Designing a minibinder against a Bacillaceae inosine/xanthosine triphosphatase

A proline on a helix, offering its nonpolar ring for packing, was the landmark of our site on inosine/xanthosine triphosphatase from Bacillaceae. Nearby lay small alanines, a strand and several charged side chains.

The target sequence was: MRPTLYVGSENPAKIASVKAVFGQEYVIKGVNAPSSVSSQPFSDRETKEGALNRANFLIHDQQAELAIGLEGGVMTIDDELFLCNWGALVSKDKHLFVASGARIPLPKSIARMVQEGKELGDAMDSWLNERDVRKGQGAVGIFTAGNVNRAEMFIHINKLLFGQYKRFLKD

The 64-residue binder began as: SLEEALKFYELAYELMKRLKREAEKEVKKKGGDYEVKGYLVYDEDENGNLYATIFIVVKKKEKQ

All the structures and outcomes here were computed rather than measured, so real binding may differ.

At the outset, the binder's first helix lay across target Pro12 and Ala16. Its first strand ran beside the target's strand, with backbone hydrogen bonding between binder Tyr42 and target Gly30.

Step 1. The variant taking tyrosine 39 to arginine and aspartate 43 to glutamate was predicted to engage the target more strongly than the starting design. On the binder's strand, Arg39 met target Asn32, and the longer Glu43 formed a salt bridge with target Lys29, although binder Glu44 lost its bridge to target Arg2. Either mutation could have helped, and both were kept.

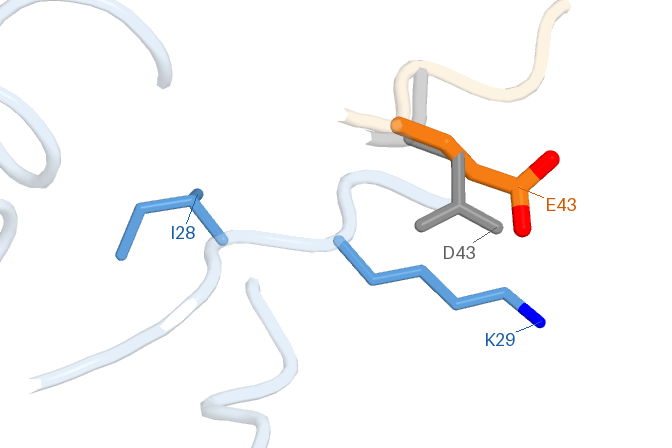
Aspartate 43 to glutamate beside target Ile28 and Lys29, with the old side chain gray, the new one orange and target residues blue. These views use one predicted model apiece and draw its polar contacts as dashes; some don't hold up in repeat predictions, and the text doesn't count them.

Step 2. Next came tyrosine 9 to arginine and leucine 40 to phenylalanine, and modelled binding was far weaker than for the best design so far. No reliable pose emerged. Helix residue Tyr9 had covered target Pro12, Ile15 and Ala16, a nonpolar patch probably ill suited to a charge, though Phe40 may also have hurt.

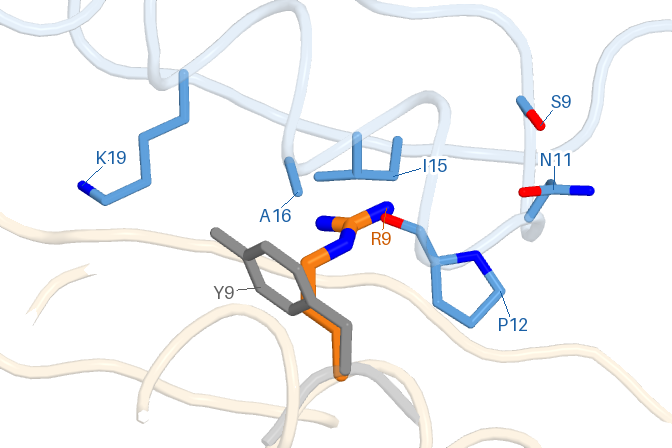
Tyrosine 9 to arginine, laid onto the earlier pose, near target Pro12, Ile15 and Ala16.

Step 3. With tyrosine 9 to phenylalanine and tyrosine 13 to phenylalanine, predicted recognition of the target was far poorer. Each helix residue lost only a hydroxyl. Phe9 kept its contacts and added target Lys19, while Phe13 held target Pro12 but left target Glu10. These modest shifts did not readily explain so large a drop.

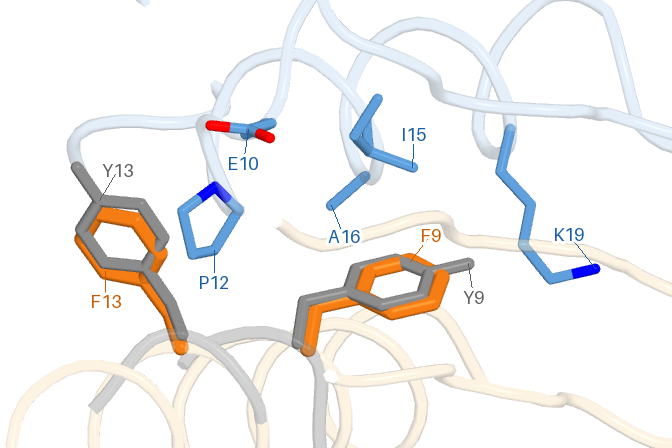
Tyrosines 9 and 13 to phenylalanine, with target Glu10, Pro12 and Lys19.

Step 4. Changing tyrosine 9 to leucine and glutamate 43 to arginine sharply decreased computed affinity. The binder could not be placed with confidence. Leucine lacked the broad ring that had covered target Pro12, and arginine plausibly repelled target Lys29.

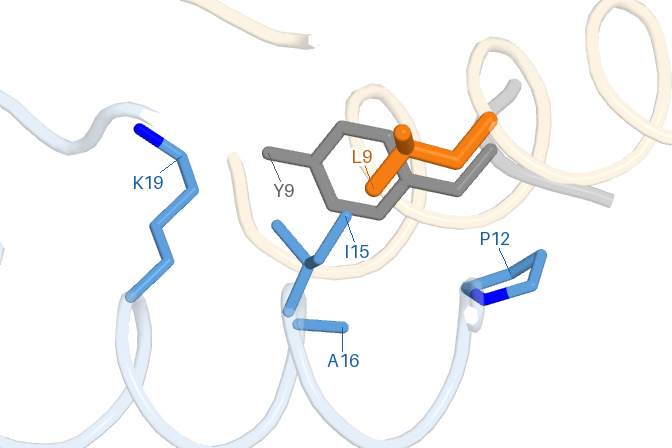
Tyrosine 9 to leucine, near target Pro12, Ile15 and Ala16.

Step 5. A binder carrying leucine 2 to phenylalanine and arginine 39 to asparagine roughly matched the best design so far in predicted binding. At the helix's start, Phe2 kept target Ala16 and Ala20 and also reached Ala151 and Ile155. However, Asn39 left target Asn32, and binder Glu43 lost its salt bridge. Gains and losses may have cancelled, and neither mutation was kept.

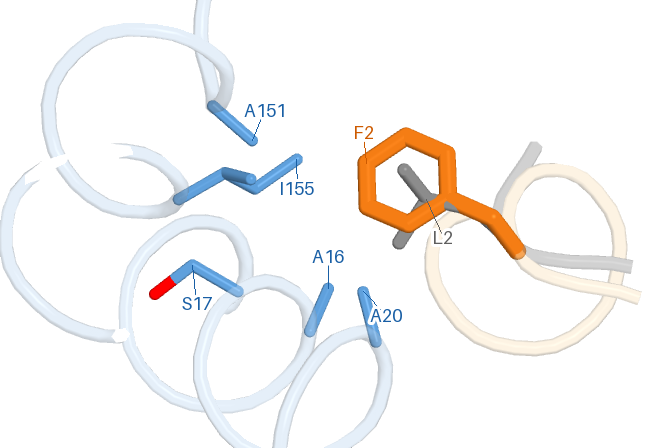
Leucine 2 to phenylalanine, among target Ala16, Ala20, Ala151 and Ile155.

Step 6. The variant with lysine 7 to arginine, glutamate 44 to serine and glutamate 46 to aspartate was expected to engage the target far less strongly. Position 7 made no lasting contact either way. Ser44 still hydrogen-bonded to target Ile28 but lost the salt bridge to Lys19 and the packing against Val27. A new bridge from loop residue Asp46 to target Arg2 apparently could not compensate.

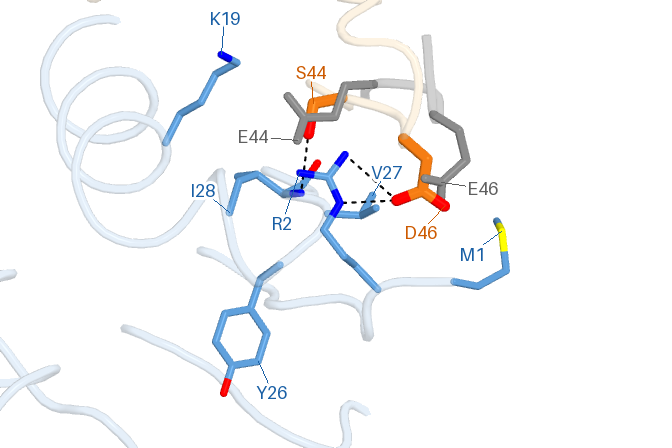
Glutamate 44 to serine and glutamate 46 to aspartate, with target Arg2, Lys19 and Ile28.

Step 7. This step combined tyrosine 9 to serine, tyrosine 13 to leucine and glutamate 44 to aspartate, and predicted binding was much weaker. The pose was uncertain. Two rings had been removed from around target Pro12 and the acid facing target Lys19 shortened, any of which could have mattered.

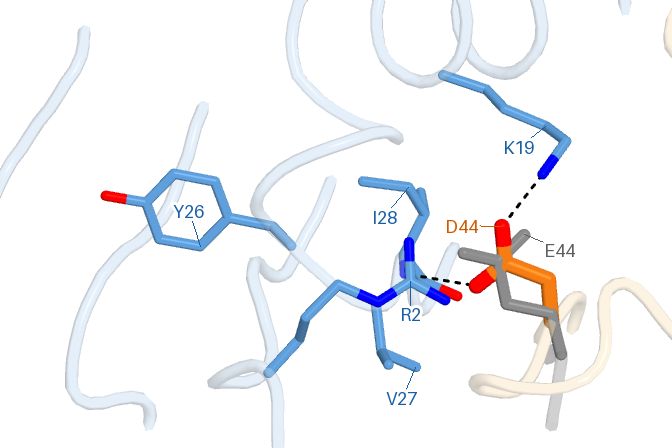
Glutamate 44 to aspartate, near target Arg2, Lys19 and Val27.

Step 8. With leucine 2 to phenylalanine, leucine 11 to glutamate and valine 57 to isoleucine, modelled recognition was better. Phe2 again reached target Ala151 and Ile155, this time with binder Arg39 retained, and binder Glu44 regained its bridge to target Arg2. Helix position 11 and second-strand position 57 made no stable target contacts. The ring's wider nonpolar coverage was therefore a plausible cause, though not an isolated one. All three mutations were carried forward.

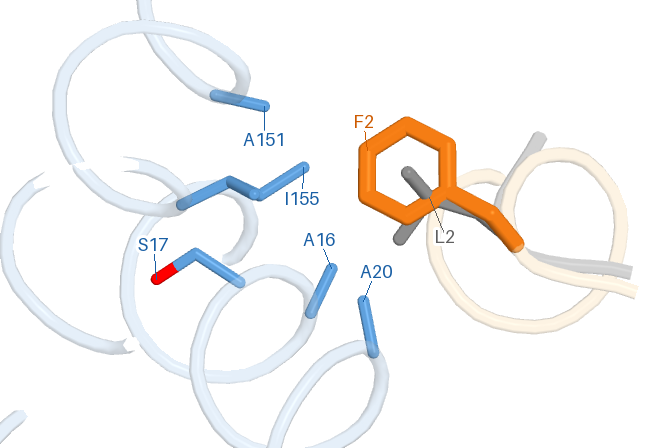
Leucine 2 to phenylalanine, beside target Ala20, Ala151 and Ile155.

Step 9. Changing arginine 39 to histidine, leucine 40 to valine and glutamate 44 to serine decreased predicted affinity relative to the new best design so far. His39 gained a hydrogen bond to target Glu10, and Val40 kept its backbone bond there. Ser44 gave up the bridges to target Arg2 and Lys19, which seemed the likeliest cost.

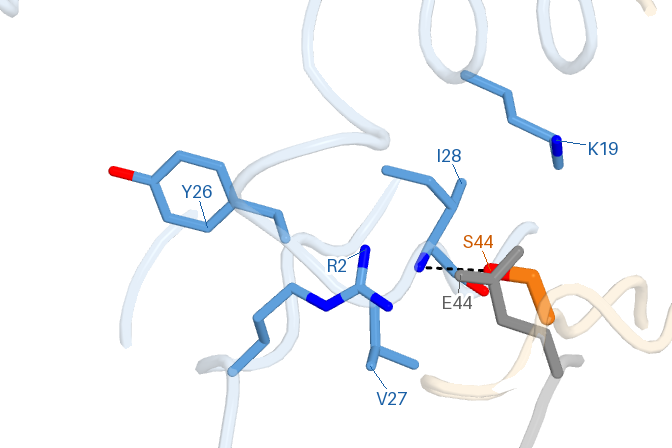
Glutamate 44 to serine, with target Arg2, Lys19 and Ile28.

Step 10. A binder carrying glutamate 43 to lysine and glutamate 44 to glutamine fell far short of the best design so far in computed binding. It found no dependable pose. The two acids had paired with target Lys29, Arg2 and Lys19, so reversing one charge and removing the other probably spoiled that match.

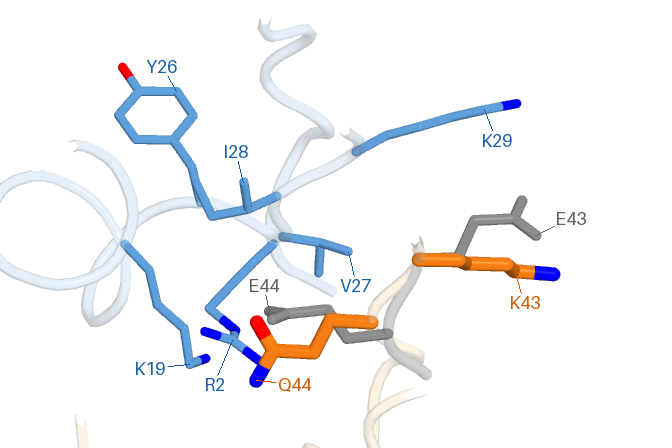
Glutamate 43 to lysine and glutamate 44 to glutamine, laid onto the earlier pose, near target Arg2, Lys19 and Lys29.

Step 11. The variant with phenylalanine 2 to valine, glutamate 43 to glutamine and glutamate 44 to arginine was predicted to engage the target much less strongly. Its placement was unresolved. Valine offered less nonpolar surface, and Arg44 would presumably have faced the target's positive Arg2 and Lys19.

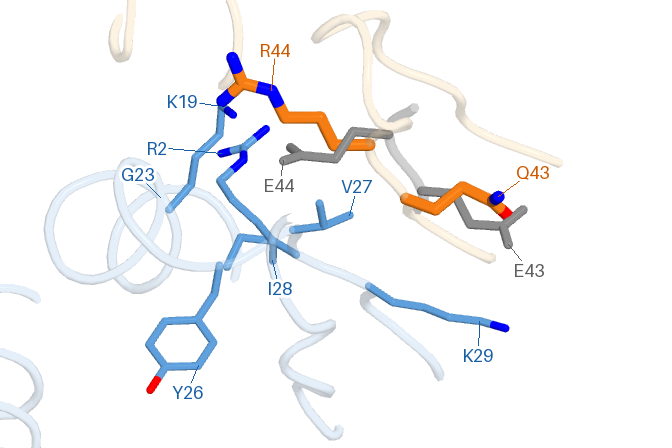
Glutamate 43 to glutamine and glutamate 44 to arginine, superimposed on the earlier pose, near target Arg2, Lys19 and Lys29.

Step 12. Next came arginine 39 to histidine, valine 41 to asparagine and glutamate 44 to glutamine, and modelled binding was far weaker. No convincing complex formed. Glutamine kept glutamate's length without its charge, while polar asparagine replaced a side chain that had rested against target Val31. Both were plausible liabilities.

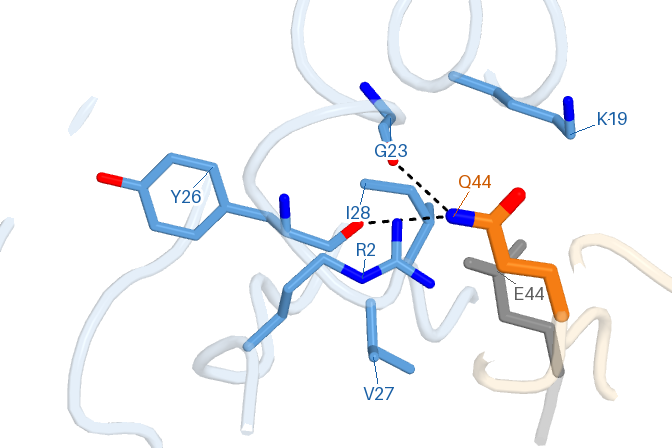
Glutamate 44 to glutamine, near target Arg2, Lys19 and Val27.

Step 13. With leucine 6 to tyrosine, arginine 39 to lysine and leucine 40 to tyrosine, expected recognition was much poorer. Helix residue Leu6 had sat against target Pro12 and Ala16, where tyrosine may have been too bulky, but there was no trustworthy pose to confirm that.

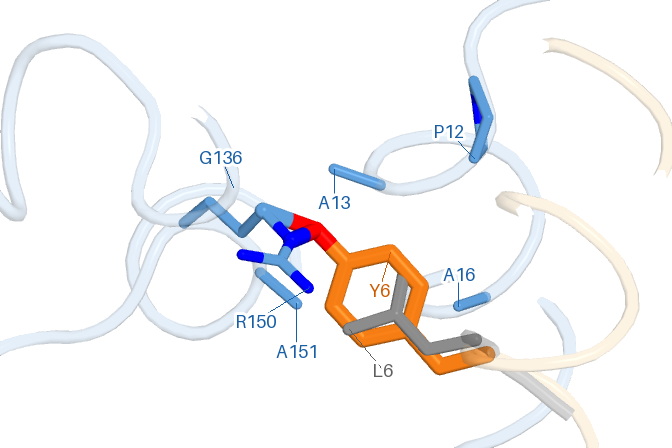
Leucine 6 to tyrosine, near target Pro12, Ala13 and Ala16.

Step 14. Changing leucine 6 to phenylalanine, leucine 40 to lysine and glutamate 43 to tryptophan greatly decreased computed affinity. Phe6 traded target Ala16 for Ala13, Trp43 only grazed target Lys29, and binder Tyr42 lost its hydrogen bond to target Glu10. These disturbances seemingly outweighed a new salt bridge between Lys40 and that same glutamate.

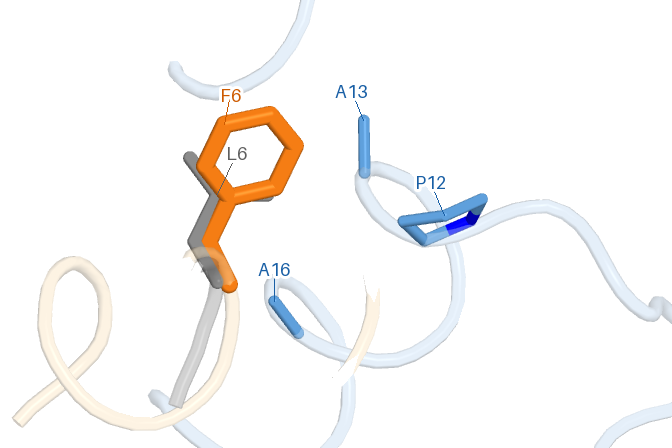
Leucine 6 to phenylalanine, with target Pro12, Ala13 and Ala16.

Step 15. A binder carrying arginine 39 to threonine and leucine 40 to valine about equalled the best design so far in predicted binding. Thr39 hydrogen-bonded to target Glu10, perhaps offsetting the loss of binder Glu43's salt bridge. Val40 preserved the backbone bond to target Glu10, which needed no particular side chain. Neither mutation was adopted.

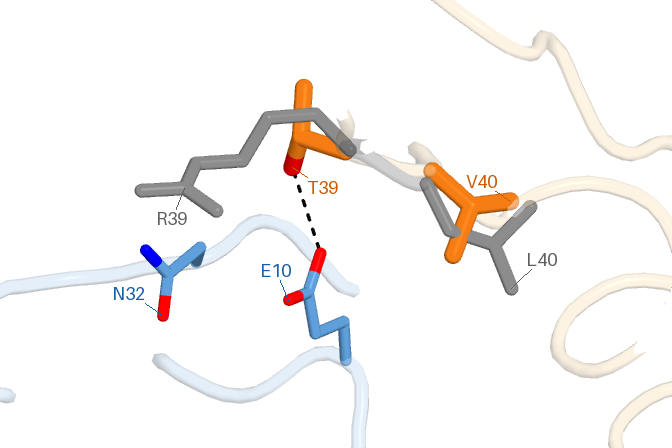
Arginine 39 to threonine and leucine 40 to valine, beside target Glu10 and Asn32.

Step 16. The variant with tyrosine 9 to serine and glutamate 10 to glutamine was expected to engage the target far less strongly. Both helix positions still touched target Pro12, but little Ser9 no longer reached Ile15 or Ala16, and binder Tyr42 lost its hold on target Glu10. The missing ring was the likelier cause.

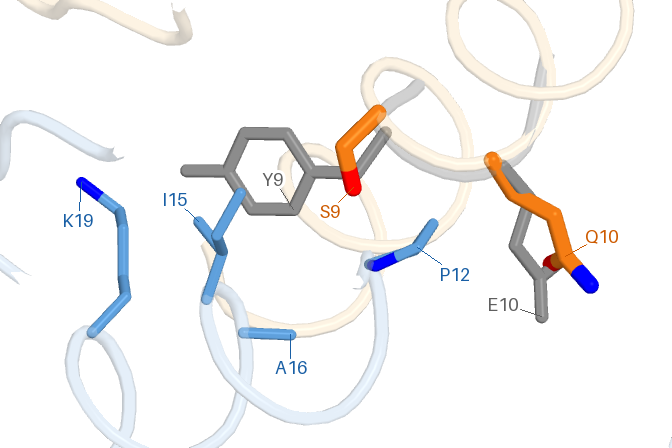
Tyrosine 9 to serine and glutamate 10 to glutamine, with target Pro12, Ile15 and Ala16.

Step 17. This step took glutamate 11 to leucine, arginine 39 to histidine and glutamate 43 to aspartate, and predicted binding was weaker. Leu11 stayed off the interface, and Asp43 still bridged to target Lys29. His39 left target Asn32, but so had the tolerated threonine, so the contacts offered no clear explanation.

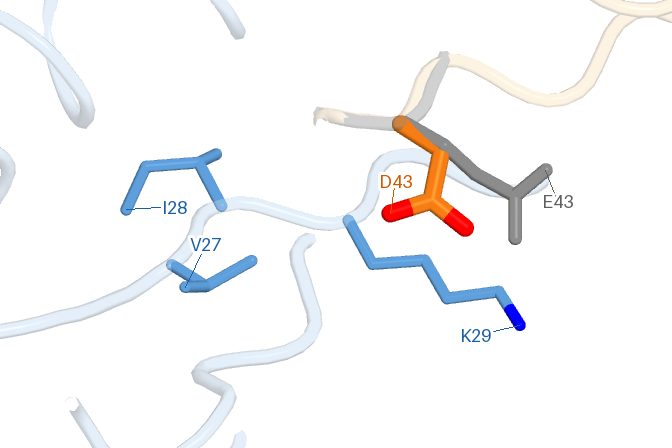
Glutamate 43 to aspartate, beside target Val27, Ile28 and Lys29.

The best design overall came from step 8 and was predicted to bind far better than the start, with a confidently modelled interface. It carried leucine 2 to phenylalanine, leucine 11 to glutamate, tyrosine 39 to arginine, aspartate 43 to glutamate and valine 57 to isoleucine.

Its sequence was: SFEEALKFYEEAYELMKRLKREAEKEVKKKGGDYEVKGRLVYEEDENGNLYATIFIIVKKKEKQ

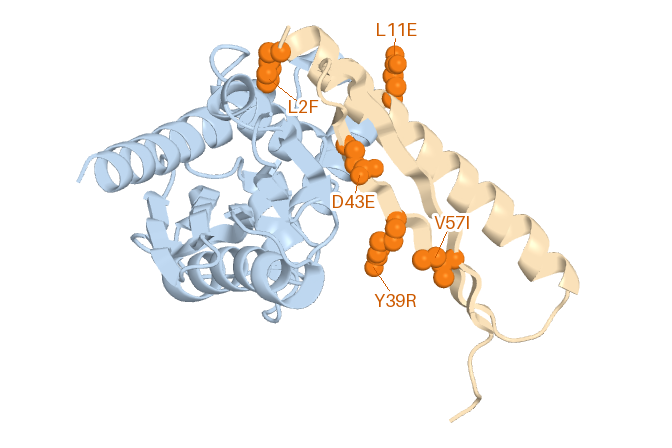
The final complex, with the target pale blue, the binder pale orange and side chains that differ from the start as orange spheres.

So what did this target want? Because mutations came in groups, the answer remained an inference. On the binder's helix, the predictions favored broad cover of the target's nonpolar patch: phenylalanine at 2, leucine at 6, and tyrosines at 9 and 13. On the strand, they favored acids at 43 and especially 44, with glutamates facing target Lys29, Arg2 and Lys19. Binder Tyr42 supplied backbone pairing but was never varied, while positions 39 and 40 allowed some latitude. The predictions argued against replacing Tyr9, putting an aromatic ring at 6, neutralizing Glu44, or placing positive charge at 43 or 44.